# Mutating a minibinder against a DUF3284 domain-containing protein

The target is a DUF3284 domain-containing protein from Streptococcaceae.

Target sequence: MRIDKIVDAPREFIFEKIIDSCLFDIEKNTGKRPKVRSLNGYEYSKSFGKNQRGSIKITELTEPSIYAFTTKTNRNTFSTRWELHKIDDRSTQVVIEEHQTSNGFIQMINDKAVGFFLGRFKKRQMVAVLDNVNRAYNGGRAR

Starting binder sequence: DEYEILSEEEVIEMLDPDIRYSFEEKPPKKSPDQYKQATLDIKNAETGEVVLTLQYDFLTGLFILLSKN

Folding the sequences together gives this model.
């Protein structure tokens, strides 16, 4: 999955919102709220119940331009990288790439229709996050 | 508070390959906060019955299974 979108907000604002979400998630799952400077290389586990666990590692954090992480489960490894490129003082090009591999045997997904709609839903949710950040910066003004 | 997490592959494995499915995205609740996300209903296309309801967690790259019928 790849997203390339212009957001009407400074990259520093967008980065701050990403970091706030990350810190909230860490605190919810660990009871700790690390300092931002400690996040590069930070690793934590999420438990979702029913013995479902994921291990998340922040693999790169370069304020205000790069946020990357890897999530590992029993069967899969996911890597996501956000790049924030300044266009001007009020707009940013946001590039997001997500890659997934299976742990263990590689399996072919045979139902292309289901995979297509799941992939489309993921992309739409990522775009919605960026739209929400844009709304937050612009104070709820209609744009 | 405790939900099953699923990769895309694991979601597909929960579905019957002989059934046709339809997909309905539902918006966040009427008083959404700025980061609430939509849900996705996967339905049996013949009966209209919802089989799975999912959210996507952009912080992990995983689907969250909200309900299963």

Every structure and binding outcome here is predicted by computation rather than measured.

## The binder's strands and helix

Binder L54 sits on a strand, just brushing target L118 and F121. Would the L54->R mutant outcompete the starting design, the first incumbent?

Prediction: No, plausibly it would lose by a wide margin. No reliable bound structure emerges, so its contacts are unknown. A long, charged side chain probably suits this hydrophobic neighbourhood poorly.

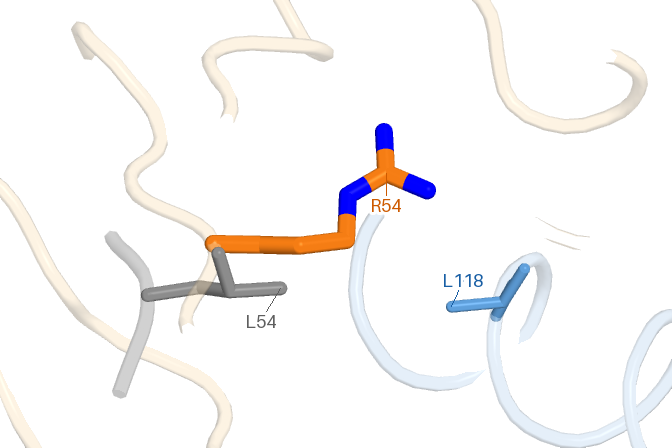
L54->R beside target L118, with the old side chain gray, the new one orange and the target in blue. Throughout, dashed lines are the polar contacts of just the one model drawn; some don't hold up in repeat predictions, and the text doesn't count them.

Binder E8, in the helix, rests on target L118 and forms a salt bridge with K122, while binder L40, on a strand, meets target F121. Is complex formation favoured or disfavoured by E8->R/L40->W?

Prediction: Strongly disfavoured. R8 touches target L118 and hydrogen-bonds to the G115 backbone, and W40 lies against target F121 and R124. The K122 salt bridge is gone, and binder E25 loses target F121 and Q125. Charge reversal, crowding by tryptophan or both may be responsible.

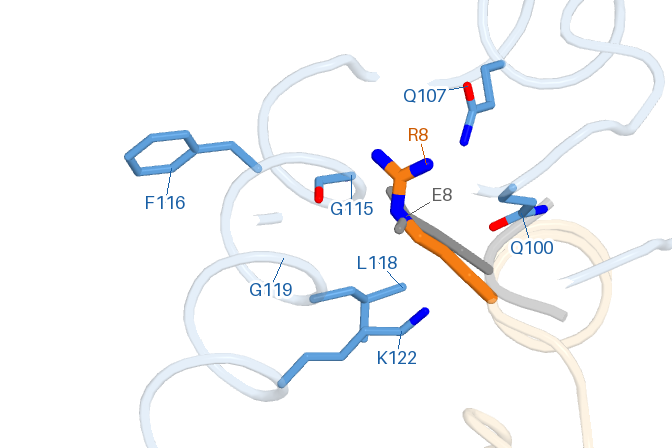
E8->R among target residues including G115, L118 and K122.

Binder Q34, on a strand, grazes target N132. Binder T60, in a loop, contacts target K46 and I56 and makes a backbone hydrogen bond to T71. Does Q34->L/T60->F show enhanced predicted affinity over the incumbent?

Prediction: No, greatly diminished. L34 reaches target K17, and F60 spreads over target D25, K46, F48, I56 and F69. The T71 bond disappears, as does the salt bridge from binder D57 to target K46. The added packing may not repay these polar losses.

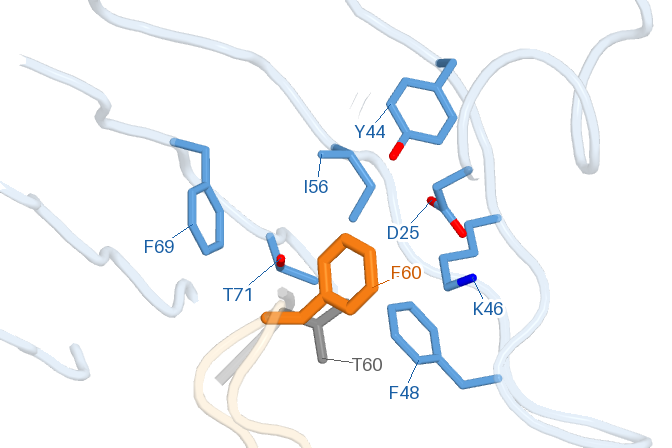
T60->F with nearby target residues including K46, F48, I56 and T71.

Binder E25 leans on target F121, pairs with R124 and hydrogen-bonds to Q125. On another strand, binder G61 skims target F78 and E98. Would E25->L/G61->H outcompete the incumbent?

Prediction: No, plausibly it would lose heavily, and the complex cannot be modelled with confidence. Leucine cannot make glutamate's polar bonds, and histidine may not fit where glycine does. Either could explain the loss.

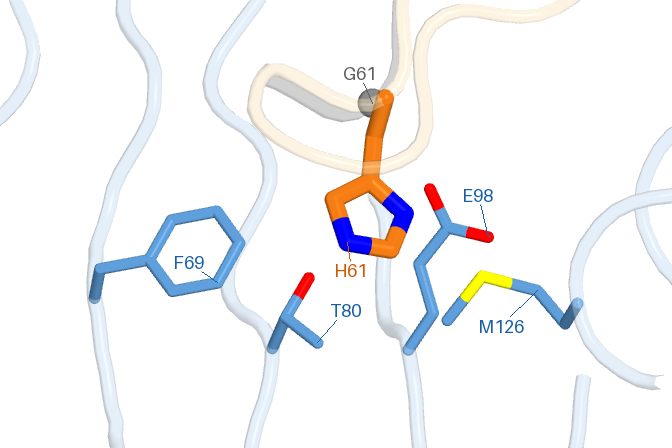
G61->H near target F69, T80, E98 and M126.

## The binder's loops and neighbouring positions

Binder L59, in a loop, lies against S21 and D25 on a target helix. Is complex formation favoured or disfavoured by L59->V?

Prediction: Neither; formation is essentially unaffected, and the incumbent stays. Valine meets the same target residues, suggesting that a smaller hydrophobic side chain is enough here.

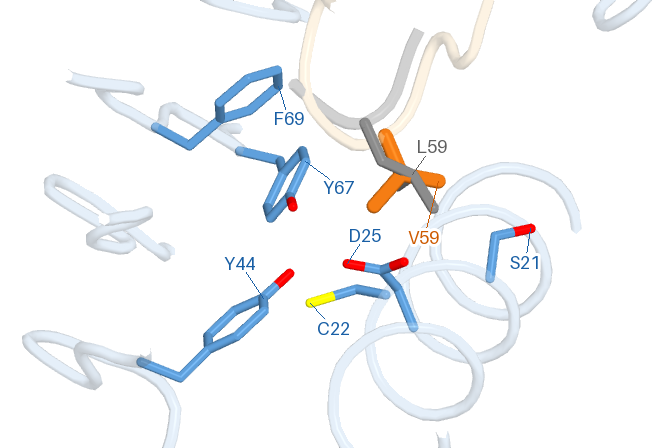
L59->V facing target residues including S21, C22 and D25.

Binder Y35, on a strand, covers target N132 and V133. Does Y35->K show enhanced predicted affinity over the incumbent?

Prediction: No, comparable, so it is not kept. K35 only brushes target F24, and binder A38 loses its backbone hydrogen bond to target Q125. The contacts do not explain why these losses cost so little.

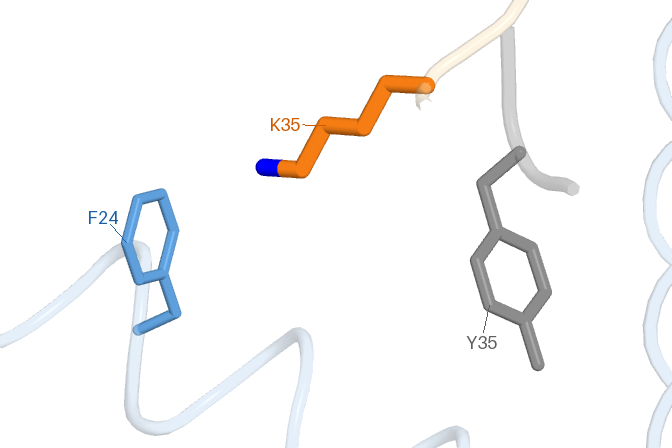
Y35->K near target F24, with the old binder laid onto the new pose.

Binder L62, on a strand, sits against target T73 and F78. Would L62->I outcompete the incumbent?

Prediction: No, plausibly it would lose. I62 keeps target F78 but trades T73 for F48, and binder E8 loses its salt bridge to target K122. Isoleucine branches closer to the backbone than leucine, which may alter how the strand settles.

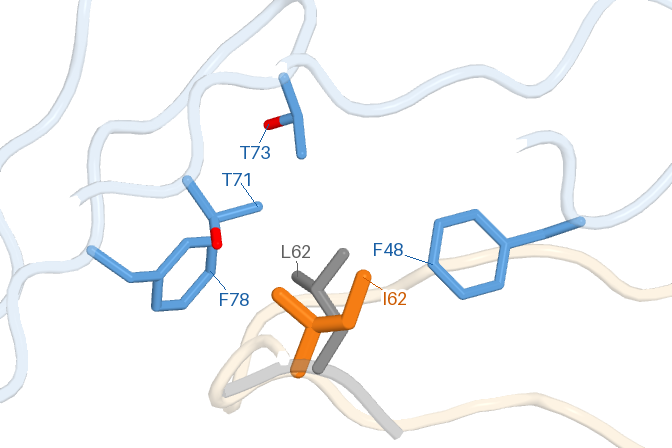
L62->I among target F48, T71, T73 and F78.

Binder E4, in the N-terminal loop, touches target Q52. Binder I12, in the helix, meets target I109 and V114, and binder L40 meets target F121. Is complex formation favoured or disfavoured by E4->A/I12->E/L40->F?

Prediction: Strongly disfavoured. The binder shifts position: A4 scarcely reaches target Q52, E12 hydrogen-bonds to the backbone of target G115, and F40 contacts target L118 and F121. Polar links to target K122 and S102 are lost. A charge facing a hydrophobic patch may contribute, but no mutation is tested alone.

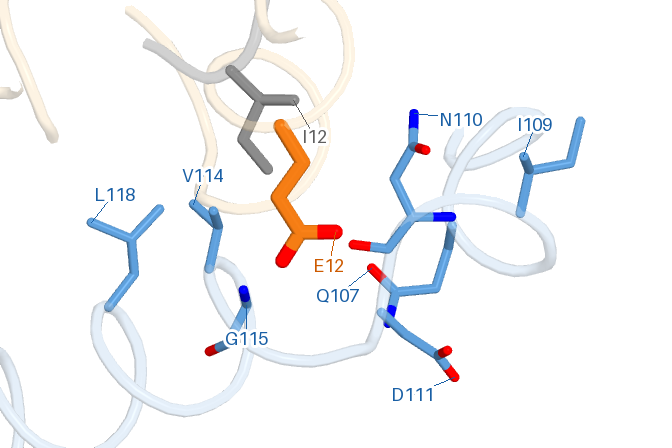
I12->E beside target residues including I109, V114 and G115.

Binder Y3, in the N-terminal loop, shares a backbone-to-backbone hydrogen bond with target F48. Does Y3->F show enhanced predicted affinity over the incumbent?

Prediction: No, comparable, and tyrosine stays. F3 makes the same bond. Because that contact uses the main chain, the tyrosine hydroxyl is probably dispensable.

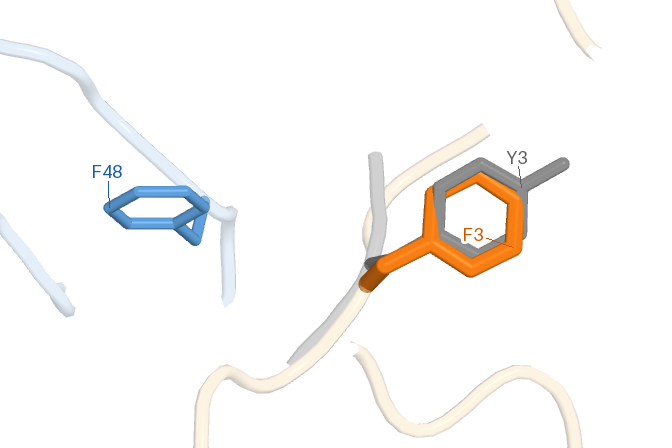
Y3->F next to target F48.

## The face toward the target's helices

On the binder's strands, Q34 lightly touches target N132, and T39 lightly touches target F121. Would Q34->R/T39->A outcompete the incumbent?

Prediction: Yes, plausibly it would, and it becomes the incumbent. R34 forms a salt bridge with target D20 and lies against F24, while A39 remains at the fringe of target F121. Arginine's reach and positive charge suit an acid beside an aromatic ring. That is the likelier source of the gain, though alanine may contribute.

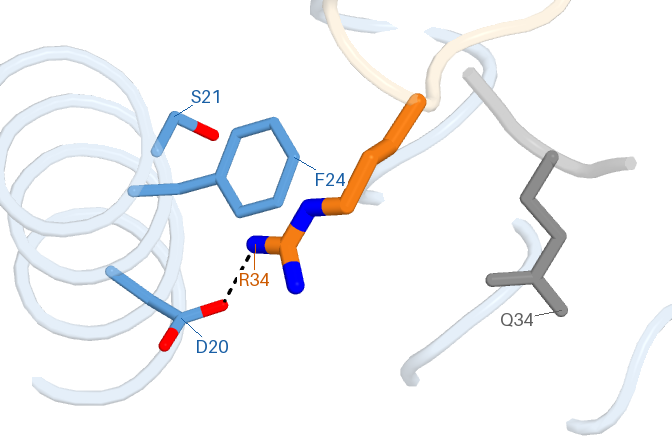
Q34->R near target D20, S21 and F24, with the old binder laid onto the new pose.

In this incumbent, binder E8 rests on target L118, and binder A38, in a loop, makes a backbone hydrogen bond to target Q125. Is complex formation favoured or disfavoured by E8->L/A38->V?

Prediction: Disfavoured. Those contacts persist and V38 adds target F121, so the contacts do not account for the decline. One possibility is that an acid near target K122 helps even without a steady salt bridge.

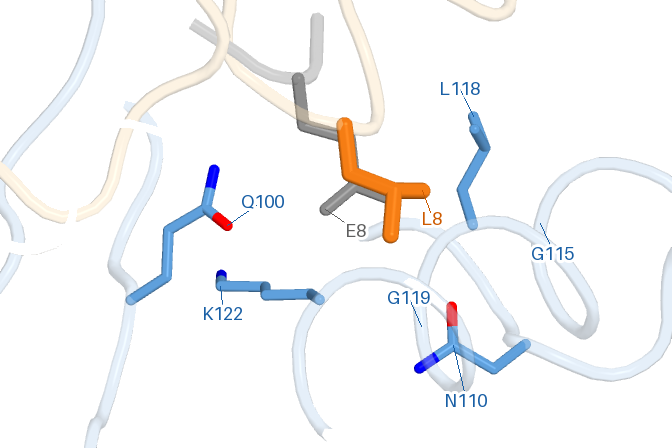
E8->L among target residues including G115, L118 and K122.

On the binder's strands, F23 covers target V114 and F117, and F63 nestles against target L118, F121 and K122. Does F23->W/F63->V show enhanced predicted affinity over the incumbent?

Prediction: No, diminished. W23 keeps the same partners, but V63 retains only target L118. Binder V11 and L15 also lose target L118 and V114, respectively. Valine may leave a gap, or tryptophan may push its neighbours away.

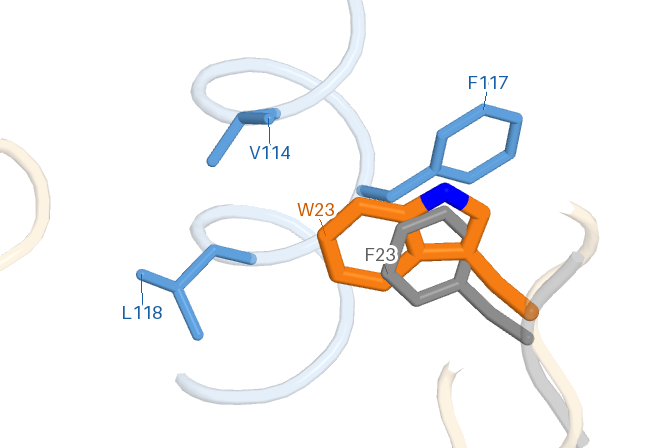
F23->W against target V114, F117 and L118.

Binder L54 still makes only glancing contact with target L118 and F121. Would L54->A outcompete the incumbent?

Prediction: No, plausibly it would lose. A54 just grazes target F121, and binder L62 parts from target F48. Since both arginine and alanine fare worse, leucine probably supplies hydrophobic bulk that supports the surrounding interface residues.

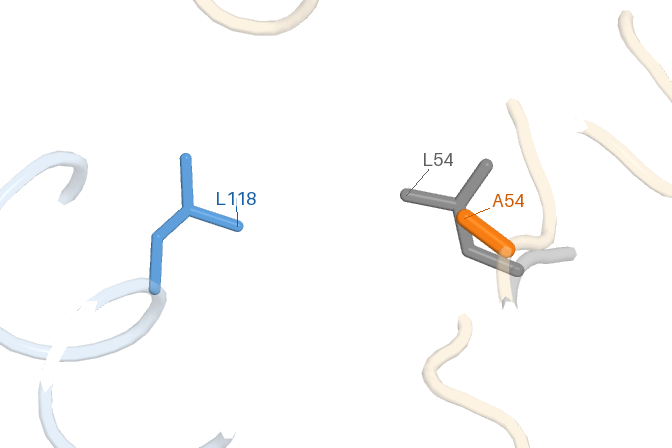
L54->A beside target L118.

Binder E4 now touches target G49, binder V11 in the helix meets target L118, and binder L40 meets target F121. Is complex formation favoured or disfavoured by E4->Y/V11->L/L40->F?

Prediction: Strongly disfavoured. Y4 contacts target Q52, L11 stays on target L118, and F40 spans target F117, L118 and F121. However, binder F63 loses target F121, and binder L62 loses target F48. The larger side chains may displace packing that already fits well.

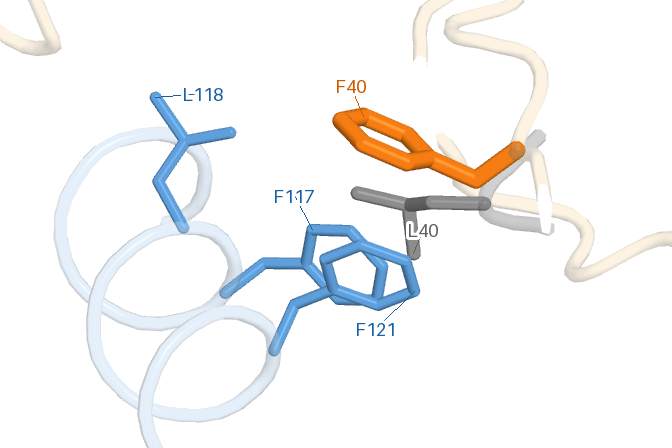
L40->F against target F117, L118 and F121.

## The flanks and centre of the interface

Binder I5, in the N-terminal loop, leans on F48 in a target strand. Does I5->Y show enhanced predicted affinity over the incumbent?

Prediction: Yes, enhanced, and the mutation is carried forward. Y5 lies against target K46 and F48 and makes a backbone-to-backbone hydrogen bond with F48. Binder Y3 bonds similarly to target G49, and binder E2 hydrogen-bonds to target S47. The broad ring may hold the loop alongside the strand, outweighing the lost salt bridge between binder D57 and target K46.

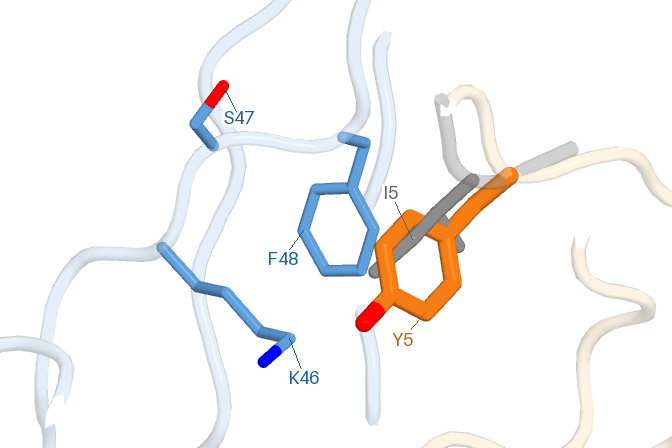
I5->Y alongside target K46, S47 and F48.

Binder Y35 hydrogen-bonds to target S21 and the K17 backbone and touches V129 and N132. Binder loop residues D33 and E46 have no lasting target contact. Would D33->N/Y35->F/E46->K outcompete the incumbent?

Prediction: Yes, plausibly it would, and all three mutations are kept. N33 makes a backbone hydrogen bond to target S21, and F35 settles among target S21, V129, N132 and V133. Binder K46 finds no steady partner, while binder F58 and L59 gain target I18 and C22, respectively. A less polar ring and less negative charge near target D20 may both help, but their effects cannot be separated.

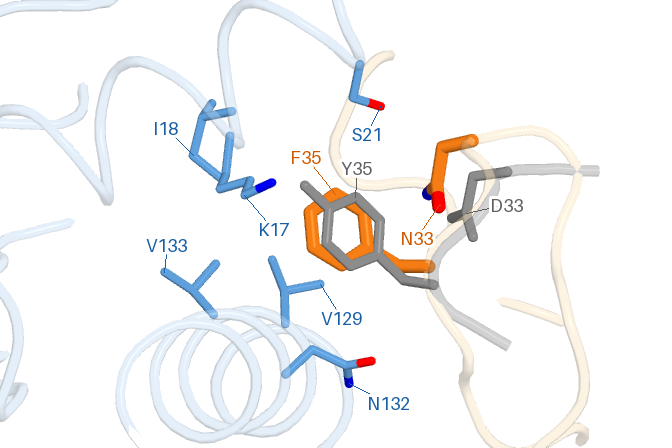
D33->N/Y35->F among target K17, I18, S21, V129, N132 and V133.

Binder E9, in the helix, skims target S102 and N103. Binder R34 pairs with target D20 and rests on F24, and binder L40 meets target F121. Is complex formation favoured or disfavoured by E9->S/R34->Y/L40->I?

Prediction: Disfavoured. S9 brushes target F105, and I40 keeps target F121. Y34 touches target D20, S21 and F24 but cannot form a salt bridge, and binder N33 loses its bond to target S21. The missing charge pair is a likely cause, though the other mutations may share the blame.

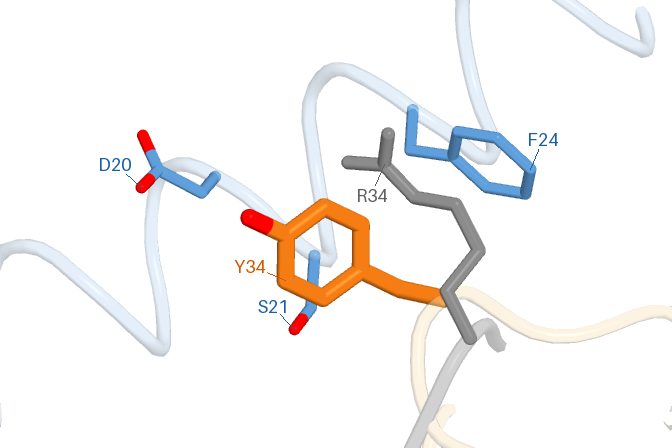
R34->Y facing target D20, S21 and F24.

On the binder's strands, Q37 lies against target V129, and A39 grazes target F121. Does Q37->D/A39->I show enhanced predicted affinity over the incumbent?

Prediction: No, greatly diminished. D37 hardly reaches target Q125 and V129, and I39 still only grazes target F121. Binder N33 and F58 lose target S21 and I18, respectively. A short acid may be poorly suited beside valine, or isoleucine's bulk may disturb the binder's strands.

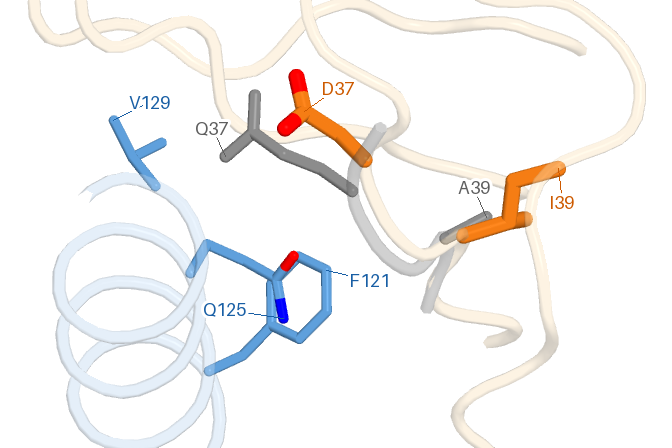
Q37->D/A39->I near target F121, Q125 and V129.

Binder I12 touches target V114, and binder I19, in a loop, has no regular target partner. Binder Y56, on a strand, hydrogen-bonds to target E98 and contacts K122, Q125 and M126. Would I12->G/I19->V/Y56->Q outcompete the incumbent?

Prediction: Plausibly not; they look evenly matched, so the incumbent stays. G12 only brushes target I109, V19 remains without a partner, and Q56 keeps target K122 and Q125 but loses E98 and M126. A new backbone hydrogen bond from binder G61 to target K122 may partly compensate.

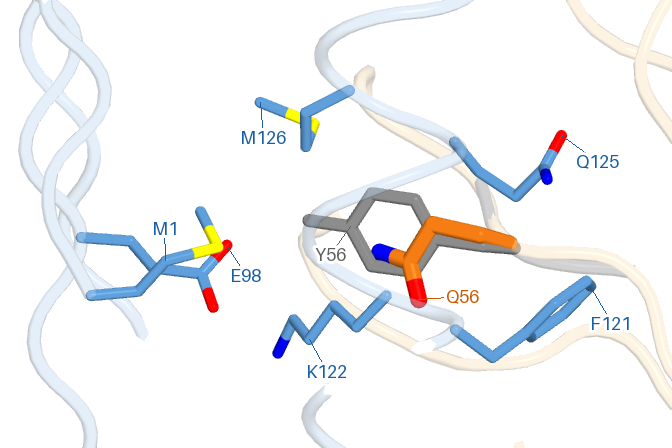
Y56->Q among target residues including E98, K122, Q125 and M126.

## The whole interface

The best design carries I5->Y/D33->N/Q34->R/Y35->F/T39->A/E46->K and is predicted to bind far better than the starting design.

Final binder sequence: DEYEYLSEEEVIEMLDPDIRYSFEEKPPKKSPNRFKQAALDIKNAKTGEVVLTLQYDFLTGLFILLSKN

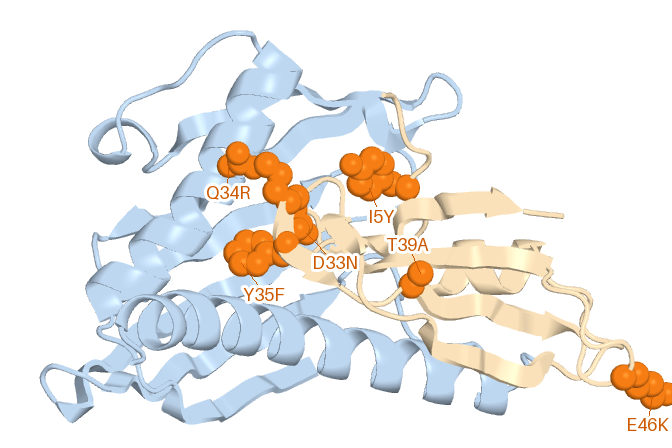
The final complex, with the target pale blue, the binder pale orange and the side chains that differ from the start as orange spheres.

What does this target want from a binder?

The predictions favour closely fitted hydrophobic side chains over target V114, F117, L118 and F121. Binder V11, F23, L40 and F63 provide them, apparently supported by L54. Binder F58 extends this surface to target I18, W82, M126 and V129, and leucine is preferred to isoleucine at binder position 62.

On one flank, they favour tyrosine at binder position 5, with backbone pairing along target F48 and G49. On the other, they favour arginine at 34 opposite target D20, with neutral N33 and aromatic F35, although each of these arrives together with other mutations. The best design also retains salt bridges from binder E10 and E13 to target R75, and from binder E25 to target R124. Some binder positions are tolerant: phenylalanine at 3, valine at 59 and even lysine at 35 make little difference to the starting design.

The predictions argue against arginine or alanine at binder position 54. Less certainly, because the evidence comes from combined mutations, they discourage large rings at 40, 60 and 61, a small side chain at 63, acids at 12 and 37, and giving up the charges of E8, E25 and R34. Extra packing tends not to help when it costs the contacts around the target's hydrophobic helix.